Mutating a nanobody against the hydrogenase maturation factor HypA

The target was HypA from Paucidesulfovibrio: MHEMSLIDSILNILADERSKQNLGKITKVTLQNGKLAGVVTEALLFAWEALTPGTQFEGCEIEVRETPLILRCFSCKKEFEAESAMLAECPECGQEIGHEVVSGREFLIENVEVEDSEGEAGGDTAPTS

The starting nanobody, numbered sequentially along its chain, was: QVKLQESGGGLVQPGESLTLSCAVSVRLSSIVEVGWYRQAPGKQREMVASIDSSGSTDYLDSVKGRFTVSRDNTKNTVKLQMNSLKPEDTAIYYCNAKDFEGFELPEYWGQGTQVTVSS

In silico complex, binder last:
């Protein structure tokens, strides 16, 4: 996974969303990074620091929330946390293969915080000079 | 939603070449990453080559120097040029794309194309 390209894509999505929604400055972004997403958190943080200076995102805080791998046992249907799909013995019944990934593959923009835009309410606001 | 269609697989002799193509249903220039994966009988699926929106590429060590991934944004295709093919390259080859839908980064998979290098 090329985390520089991933962050570049995220910044473009956020800039487009800010423009479409007439948002104030984006001040914090929270990313969700699942254990099986194939994305390295530290590389994301490095890419953020490299790509945000000199842009509308300068000074914007980033948080990366790592989420666990949750499997559902093929045999007994118990949901359990695993370190990898390859070493996933069910703690209830010992089944080692065929488990369904319930969560942990996702990568997403989980939350975006913005400053309030003075005068952006409901179309009743006088334009600022 | 992204749809992927592979083509170009077949049966070849060792040392021969094949070009795989992946047709992409959305603008290729907006896709975060497109990759080629393969799965041989009895083995796990593995990444073979990838190319991102900036044109940056990555390769499995065993294919480096023999395989080249490229994208053609005007034809909306990603190609895998496979040279100096070996029997160990025999597998089903899948096109994969990672692209944002809203704030999520889902993966999309093609149906796969068989590559067989005779022994």
């Amino acid at each position: 996974m090329h985390e520089m390209s991933l962050i570049d894509s995220i910044l473009n999505i956020l800039a487009d969303e800010r423009s479409k929604q007439n948002l104030g400055k984006i001040t914090k972004v929270t990313l969700q990074n699942g254990k099986l997403a194939g994305v390295v958190t530290e590389a994301l943080l490095f890419a953020w620091e490299a790509l945000t200076p000199g842009t509308q995102f300068e000074g914007c805080e980033i948080e990366v929330r790592e989420t666990p791998l949750i499997l559902r046992c093929f045999s007994c249907k118990k949901e359990f946390e695993a370190e990898s799909a390859m070493l996933a013995e069910c703690p209830e019944c010992g089944q080692e293969i065929g488990h369904e990934v319930v969560s942990g593959r996702e990568f997403l923009i989980e939350n975006v915080e913005v400053e309030d835009s003075e005068g952006e309410a409901g179309g009743d606001t006088a334009p600022t000079s | 939603q992204v749809k992927l269609q592979e083509s170009g697989g077949g049966l070849v002799q060792p040392g021969e070449s094949l070009t795989l193509s992946c047709a992409v249903s959305v603008r290729l220039s907006s896709i975060v990453e497109v990759g080629w994966y393969r799965q041989a009988p009895g083995k796990q699926r593995e990444m073979v080559a990838s190319i991102d929106s900036s044109g940056s590429t990555d390769y499995l060590d065993s294919v480096k120097g023999r395989f080249t991934v490229s994208r053609d944004n005007t034809k909306n295709t990603v190609k895998l040029q496979m040279n100096s093919l070996k029997p160990e390259d025999t597998a089903i080859y899948y096109c994969n794309a990672k692209d944002f839908e809203g704030f999520e980064l889902p993966e999309y998979w093609g149906q796969g194309t068989q590559v067989t290098v005779s022994s």

All structures and all effects of mutations described here were inferred from computational predictions, and none was measured.

The mutation F103->L made predicted affinity far lower than that of the starting nanobody, the initial template. F103, in CDR3, had lain against target residues I13, E17, I109 and V112, with a main-chain hydrogen bond to I109. With leucine, no reliable complex was predicted. Leucine is also hydrophobic, but it may have been too small to cover this patch as the flat ring did.

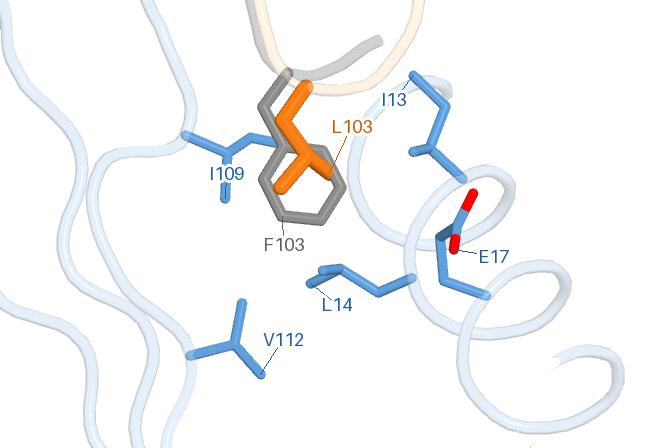
F103->L near target I13, E17, I109 and V112, with the old side chain in gray, the new one in orange and the target's residues in blue. In every panel, a dashed line is a polar contact in that particular model; the text follows the consensus of the predictions, so the two can differ.

The design I31->V/E33->F scored above the starting nanobody and became the template. Both positions are in CDR1. Residue 31 made no lasting contact in either form, and while E33 had grazed target M1 and H2, F33 had no consistent partner. Elsewhere, binder S50 gained a hydrogen bond to target H2 and binder K98 lost its packing on M1. The improvement may have been indirect, and neither mutation could be credited alone.

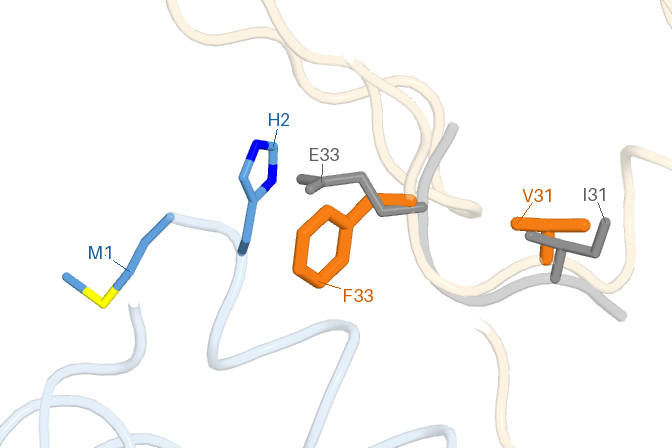
I31->V/E33->F, shown with target M1 and H2.

D52->N/F103->W was expected to be a far weaker binder than the template. D52, in CDR2, had hydrogen-bonded to target H2 and S5, while F103 had rested on I13 and I109. The variant could not be placed on the target with confidence. Asparagine removes a charge and turns an acceptor into a donor, and tryptophan needs more room than phenylalanine, so either could have been responsible.

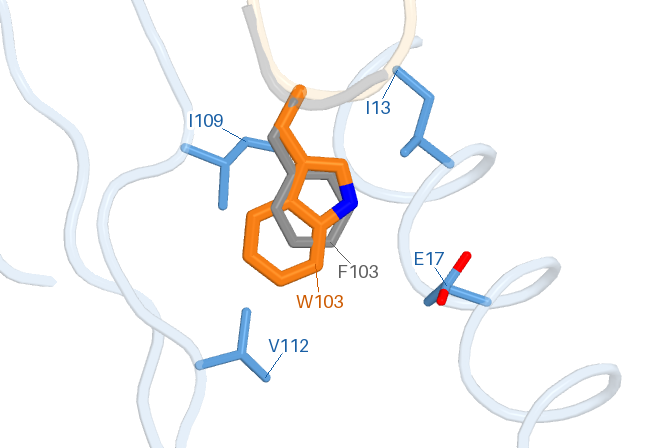
F103->W with target I13, E17, I109 and V112.

With L105->N, predicted affinity was much lower. This CDR3 leucine had packed against target F107, on a strand, and the two residues had shared a backbone hydrogen bond. No dependable binding mode remained. A polar amide was probably a poor replacement for a hydrocarbon side chain beside the aromatic ring.

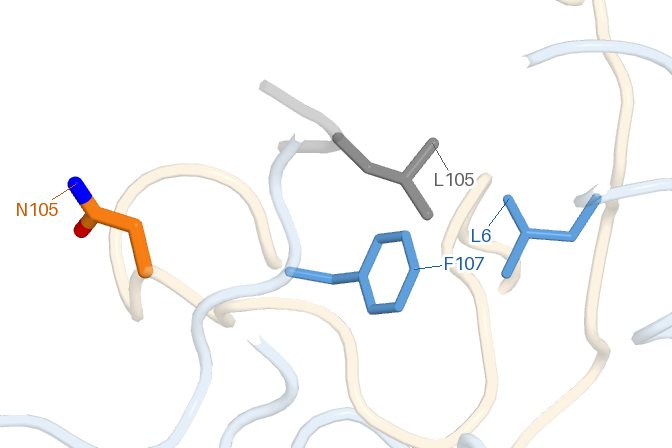
L105->N laid onto the template's pose, with target L6 and F107.

D58->R/G102->W scored far below the template. D58, in CDR2, had only brushed target H2, and G102, in CDR3, had only brushed I13, yet the variant's position on the target became uncertain. A charge reversal and the addition of a large ring came together, and their effects could not be separated.

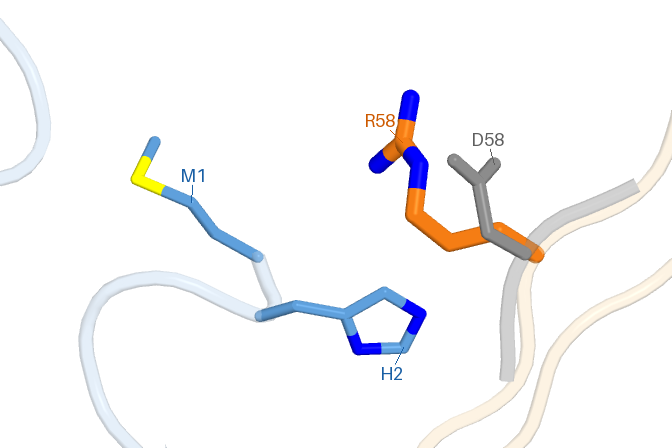
D58->R superimposed on the template's pose, with target M1 and H2.

G102->R on its own gave a lower predicted affinity. Like the glycine, the arginine hardly touched target I13. Binder F100 gained packing on target F107, and binder F103 on E17, so the contacts did not explain the decline. Glycine can adopt backbone angles that other residues resist, and the loop may have relied on that freedom.

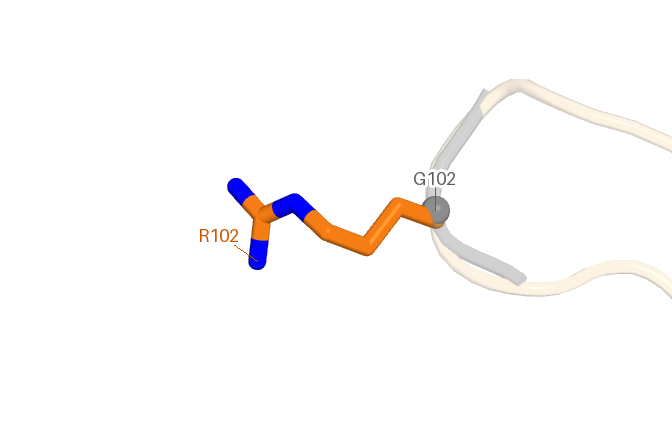
G102->R, with no target residue near enough to be drawn.

The design carrying L105->T was expected to be a much weaker binder. The leucine's packing and backbone hydrogen bond with target F107 gave way to an unreliable prediction of the complex. Threonine generally suits strands, but it is short and partly polar. As with asparagine, the result suggested that this position needed leucine's nonpolar reach.

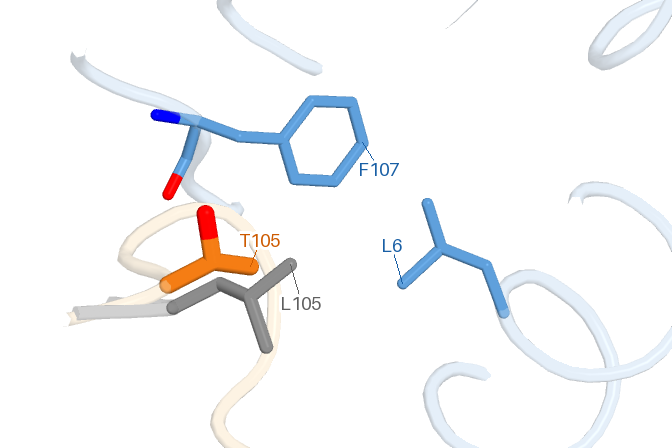
L105->T placed on the template's pose, beside target L6 and F107.

G102->D scored well below the template, by a wide margin. The aspartate still only skimmed target I13, but the nanobody shifted on the target. Since side chains of both charges had now lowered the prediction, loss of the glycine was a likelier common cause than charge, although the acid did more harm.

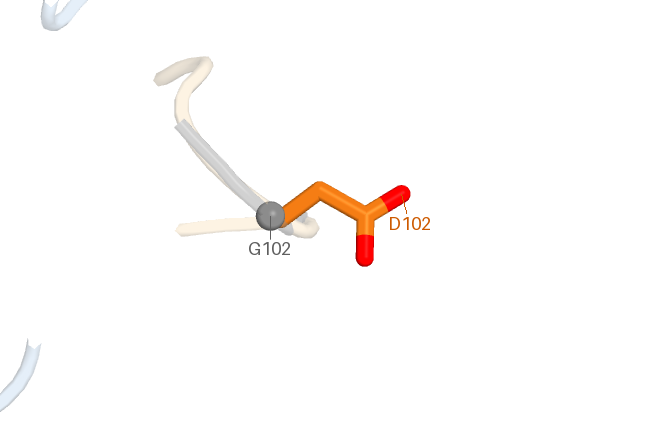
G102->D, with no target residue within drawing range.

Predicted affinity was far lower for I51->L/K98->H. I51, in CDR2, had made marginal contact with target H2, and K98, in CDR3, had hydrogen-bonded to the backbone of target A37. No trustworthy complex emerged. Histidine is shorter than lysine and mostly uncharged, so it may have failed to reach that backbone, but the change at 51 could also have contributed.

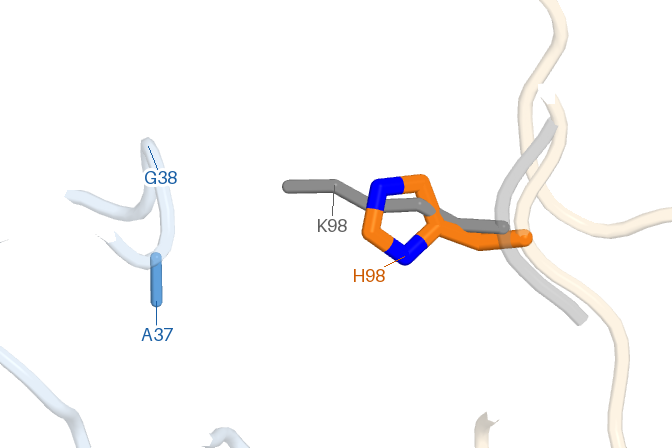
K98->H overlaid on the template's pose, near target A37 and G38.

S50->H/D52->T was expected to bind far more weakly than the template. Both CDR2 residues had packed on and hydrogen-bonded to target H2, and D52 had done the same with S5. The variant found no well-defined placement. An imidazole ring and a branched side chain may together have crowded the space around the target's histidine.

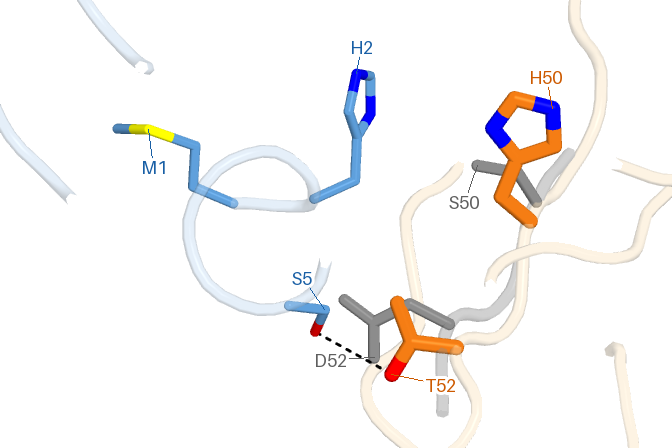
S50->H/D52->T around target M1, H2 and S5.

The mutation F103->I scored far below the template. The phenylalanine had bridged target I13, on the helix, and I109, on the strand, whereas isoleucine yielded no credible complex. Together with the leucine result, this implied that hydrophobicity was not enough and that the size or flatness of the ring mattered.

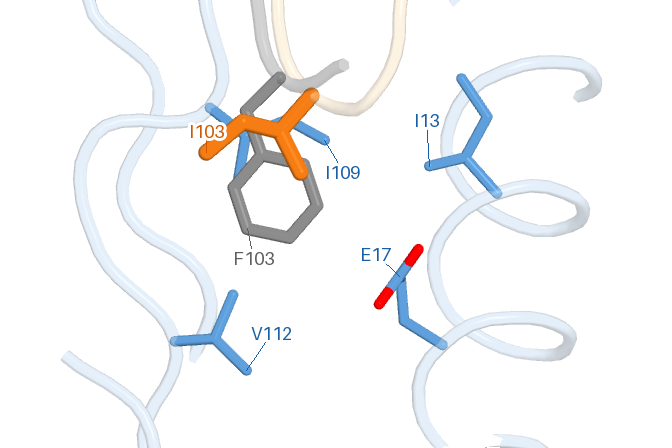
F103->I facing target I13, E17, I109 and V112.

L105->W left predicted affinity much lower. The leucine's fit against target F107 was again replaced by an uncertain pose. Tryptophan offers ample nonpolar surface, but its bulk may have prevented the two backbones from pairing. With smaller, more polar residues and a larger one all disfavored, the site appeared to select for shape as well as hydrophobicity.

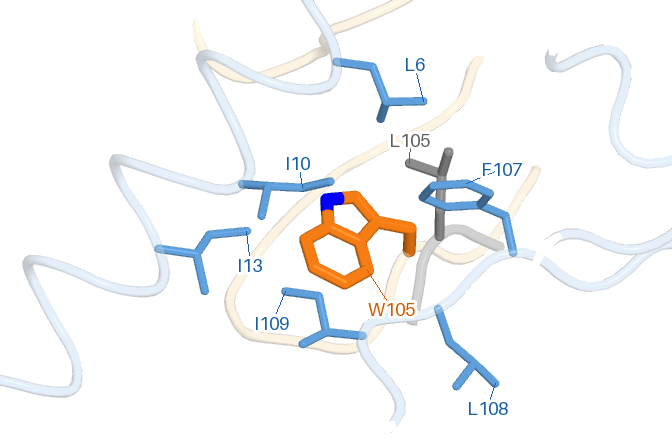
L105->W laid onto the template's pose, among target L6, I10, I13, F107, L108 and I109.

D58->F/K98->T was expected to be a far weaker binder. The template's faint contact between D58 and target H2, and its hydrogen bond from K98 to the A37 backbone, could not be followed into the variant, whose placement was unreliable. Threonine lacks lysine's length and charge, but neither position was ever changed alone, so the cause remained open.

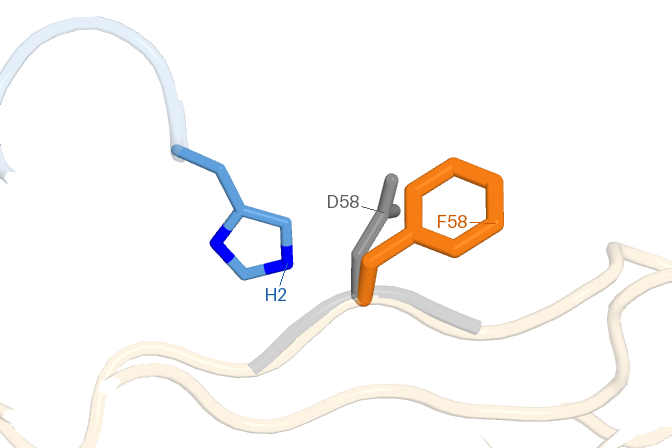
D58->F set on the template's pose, next to target H2.

With P106->K, predicted affinity was higher, and this design became the template. Neither residue at this CDR3 position held a steady contact with the target. Binder F100 gained packing on target F107, and binder F103 on E17, but the same contacts had appeared with G102->R and so were not a sufficient explanation. Removing proline's backbone constraint may have let the neighboring L105 settle more easily against the target strand.

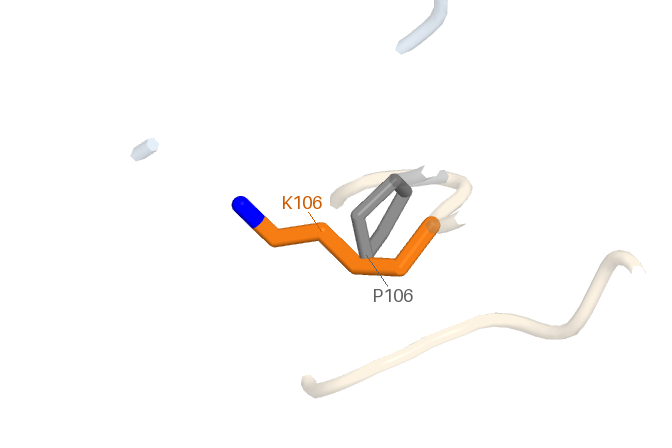
P106->K, with no target residue close enough to be shown.

S54->L scored above the template and was carried forward. The CDR2 serine had scarcely reached target S5, whereas the leucine packed against M4, S5 and D8 at the start of the helix. The larger side chain probably helped by burying more surface, since even polar residues such as serine and aspartate have carbon atoms to pack against.

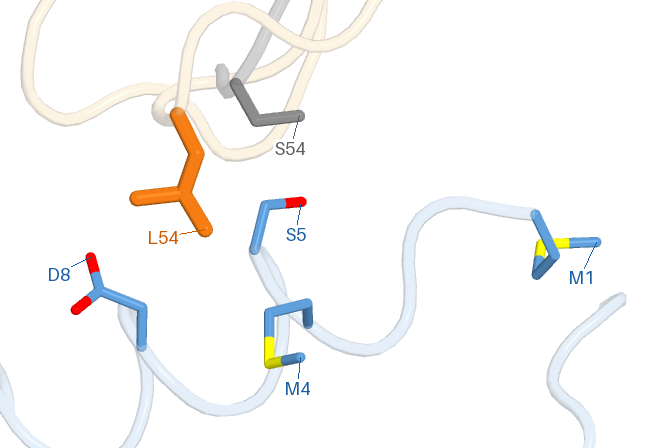
S54->L beside target M1, M4, S5 and D8.

F33->Q/D52->S was expected to be a stronger binder and took over as the template. F33 had by now come to rest on target H2, and glutamine kept that packing while adding a hydrogen bond to the H2 backbone. S52 also stayed against H2, but hydrogen-bonded to S5, where D52 had bonded to H2. Nearby, binder V32 gained packing on S5, L54 a backbone hydrogen bond to S5, and K98 packing on M1. The smaller side chains may have let the target's N-terminus sit closer, though their separate shares were unknown.

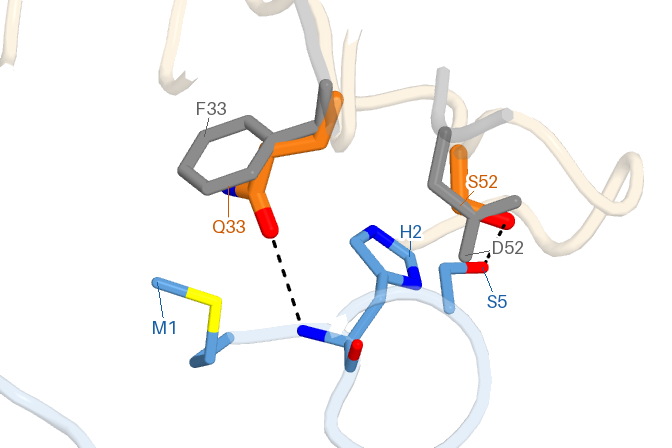
F33->Q/D52->S with target M1, H2 and S5.

V32->N/S52->V gave a far lower predicted affinity. In CDR1, V32 had packed on target S5 and L6, while asparagine instead hydrogen-bonded to S9 and the S5 backbone. V52 touched H2 and S5 but had no hydroxyl to bond with S5. Binder Q33 also lost its contacts with H2, and S50 its hydrogen bond to it. The new polar contacts apparently did not make up for the lost packing and the loosened hold on H2.

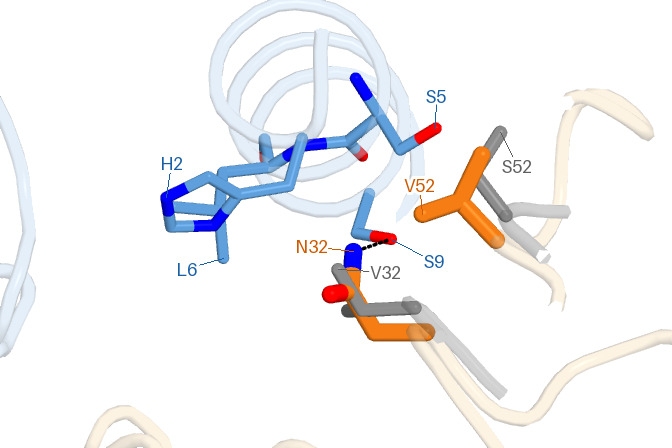
V32->N/S52->V near target H2, S5, L6 and S9.

Q33->E scored about level with the template, which was retained. Glutamate still packed on target H2 but lost the hydrogen bond to its backbone. That bond therefore seemed dispensable, which cautioned against using it to explain the earlier gain from F33->Q/D52->S.

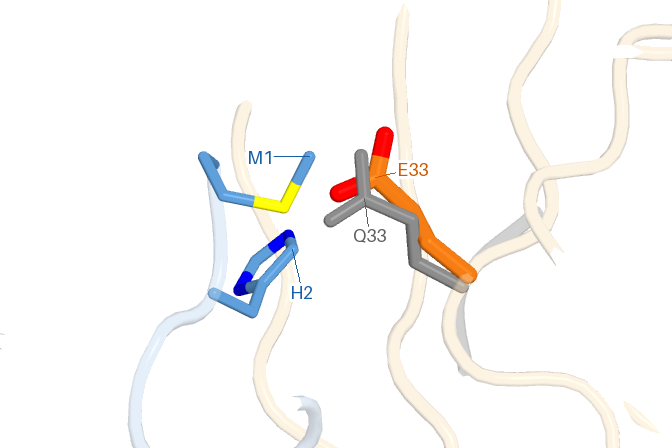
Q33->E next to target M1 and H2.

The best design carried I31->V/E33->Q/D52->S/S54->L/P106->K. It had a confidently modelled interface and a far higher predicted affinity than the starting nanobody.

Its sequence was: QVKLQESGGGLVQPGESLTLSCAVSVRLSSVVQVGWYRQAPGKQREMVASISSLGSTDYLDSVKGRFTVSRDNTKNTVKLQMNSLKPEDTAIYYCNAKDFEGFELKEYWGQGTQVTVSS

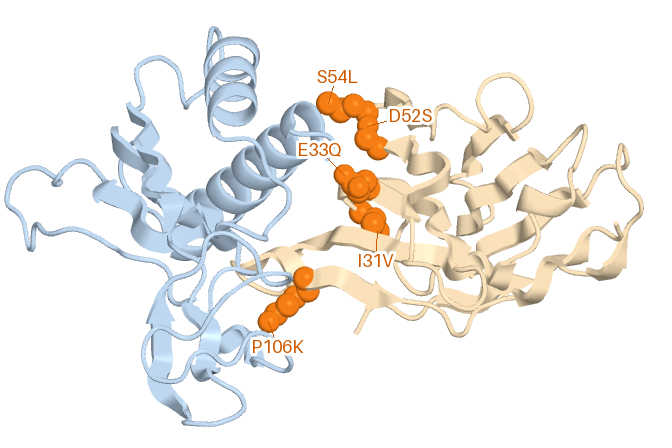
The whole final complex, with the target in pale blue, the binder in pale orange and the side chains that differ from the start as orange spheres.

On this target, the predictions favored a hydrophobic CDR3 covering the surface between the N-terminal helix and the strand from F107 to I109. Binder F100, never mutated, lay against target L6, S9, I10, I13, F107 and I109. Phenylalanine was preferred at 103, against I13, E17 and I109, and leucine at 105, against L6 and F107. Both also paired their backbones with the strand, while E104 between them rested on target L108. Glycine was favored at 102, and lysine over proline at 106.

At the target's N-terminus, the predictions favored small polar binder residues at 50 and 52 to hydrogen-bond with H2 and S5, glutamine or glutamate at 33 against H2, and leucine at 54 over M4, S5 and D8. The best design also kept V32 against target L6 and K98 against M1. The changes most clearly disfavored were aliphatic replacements for F103, polar or oversized residues at 105, and charged side chains at 102. Replacing V32, S50, I51, D58 or K98, or putting asparagine, threonine or valine at 52, also went with much weaker predicted binding, but these changes were only tested in pairs.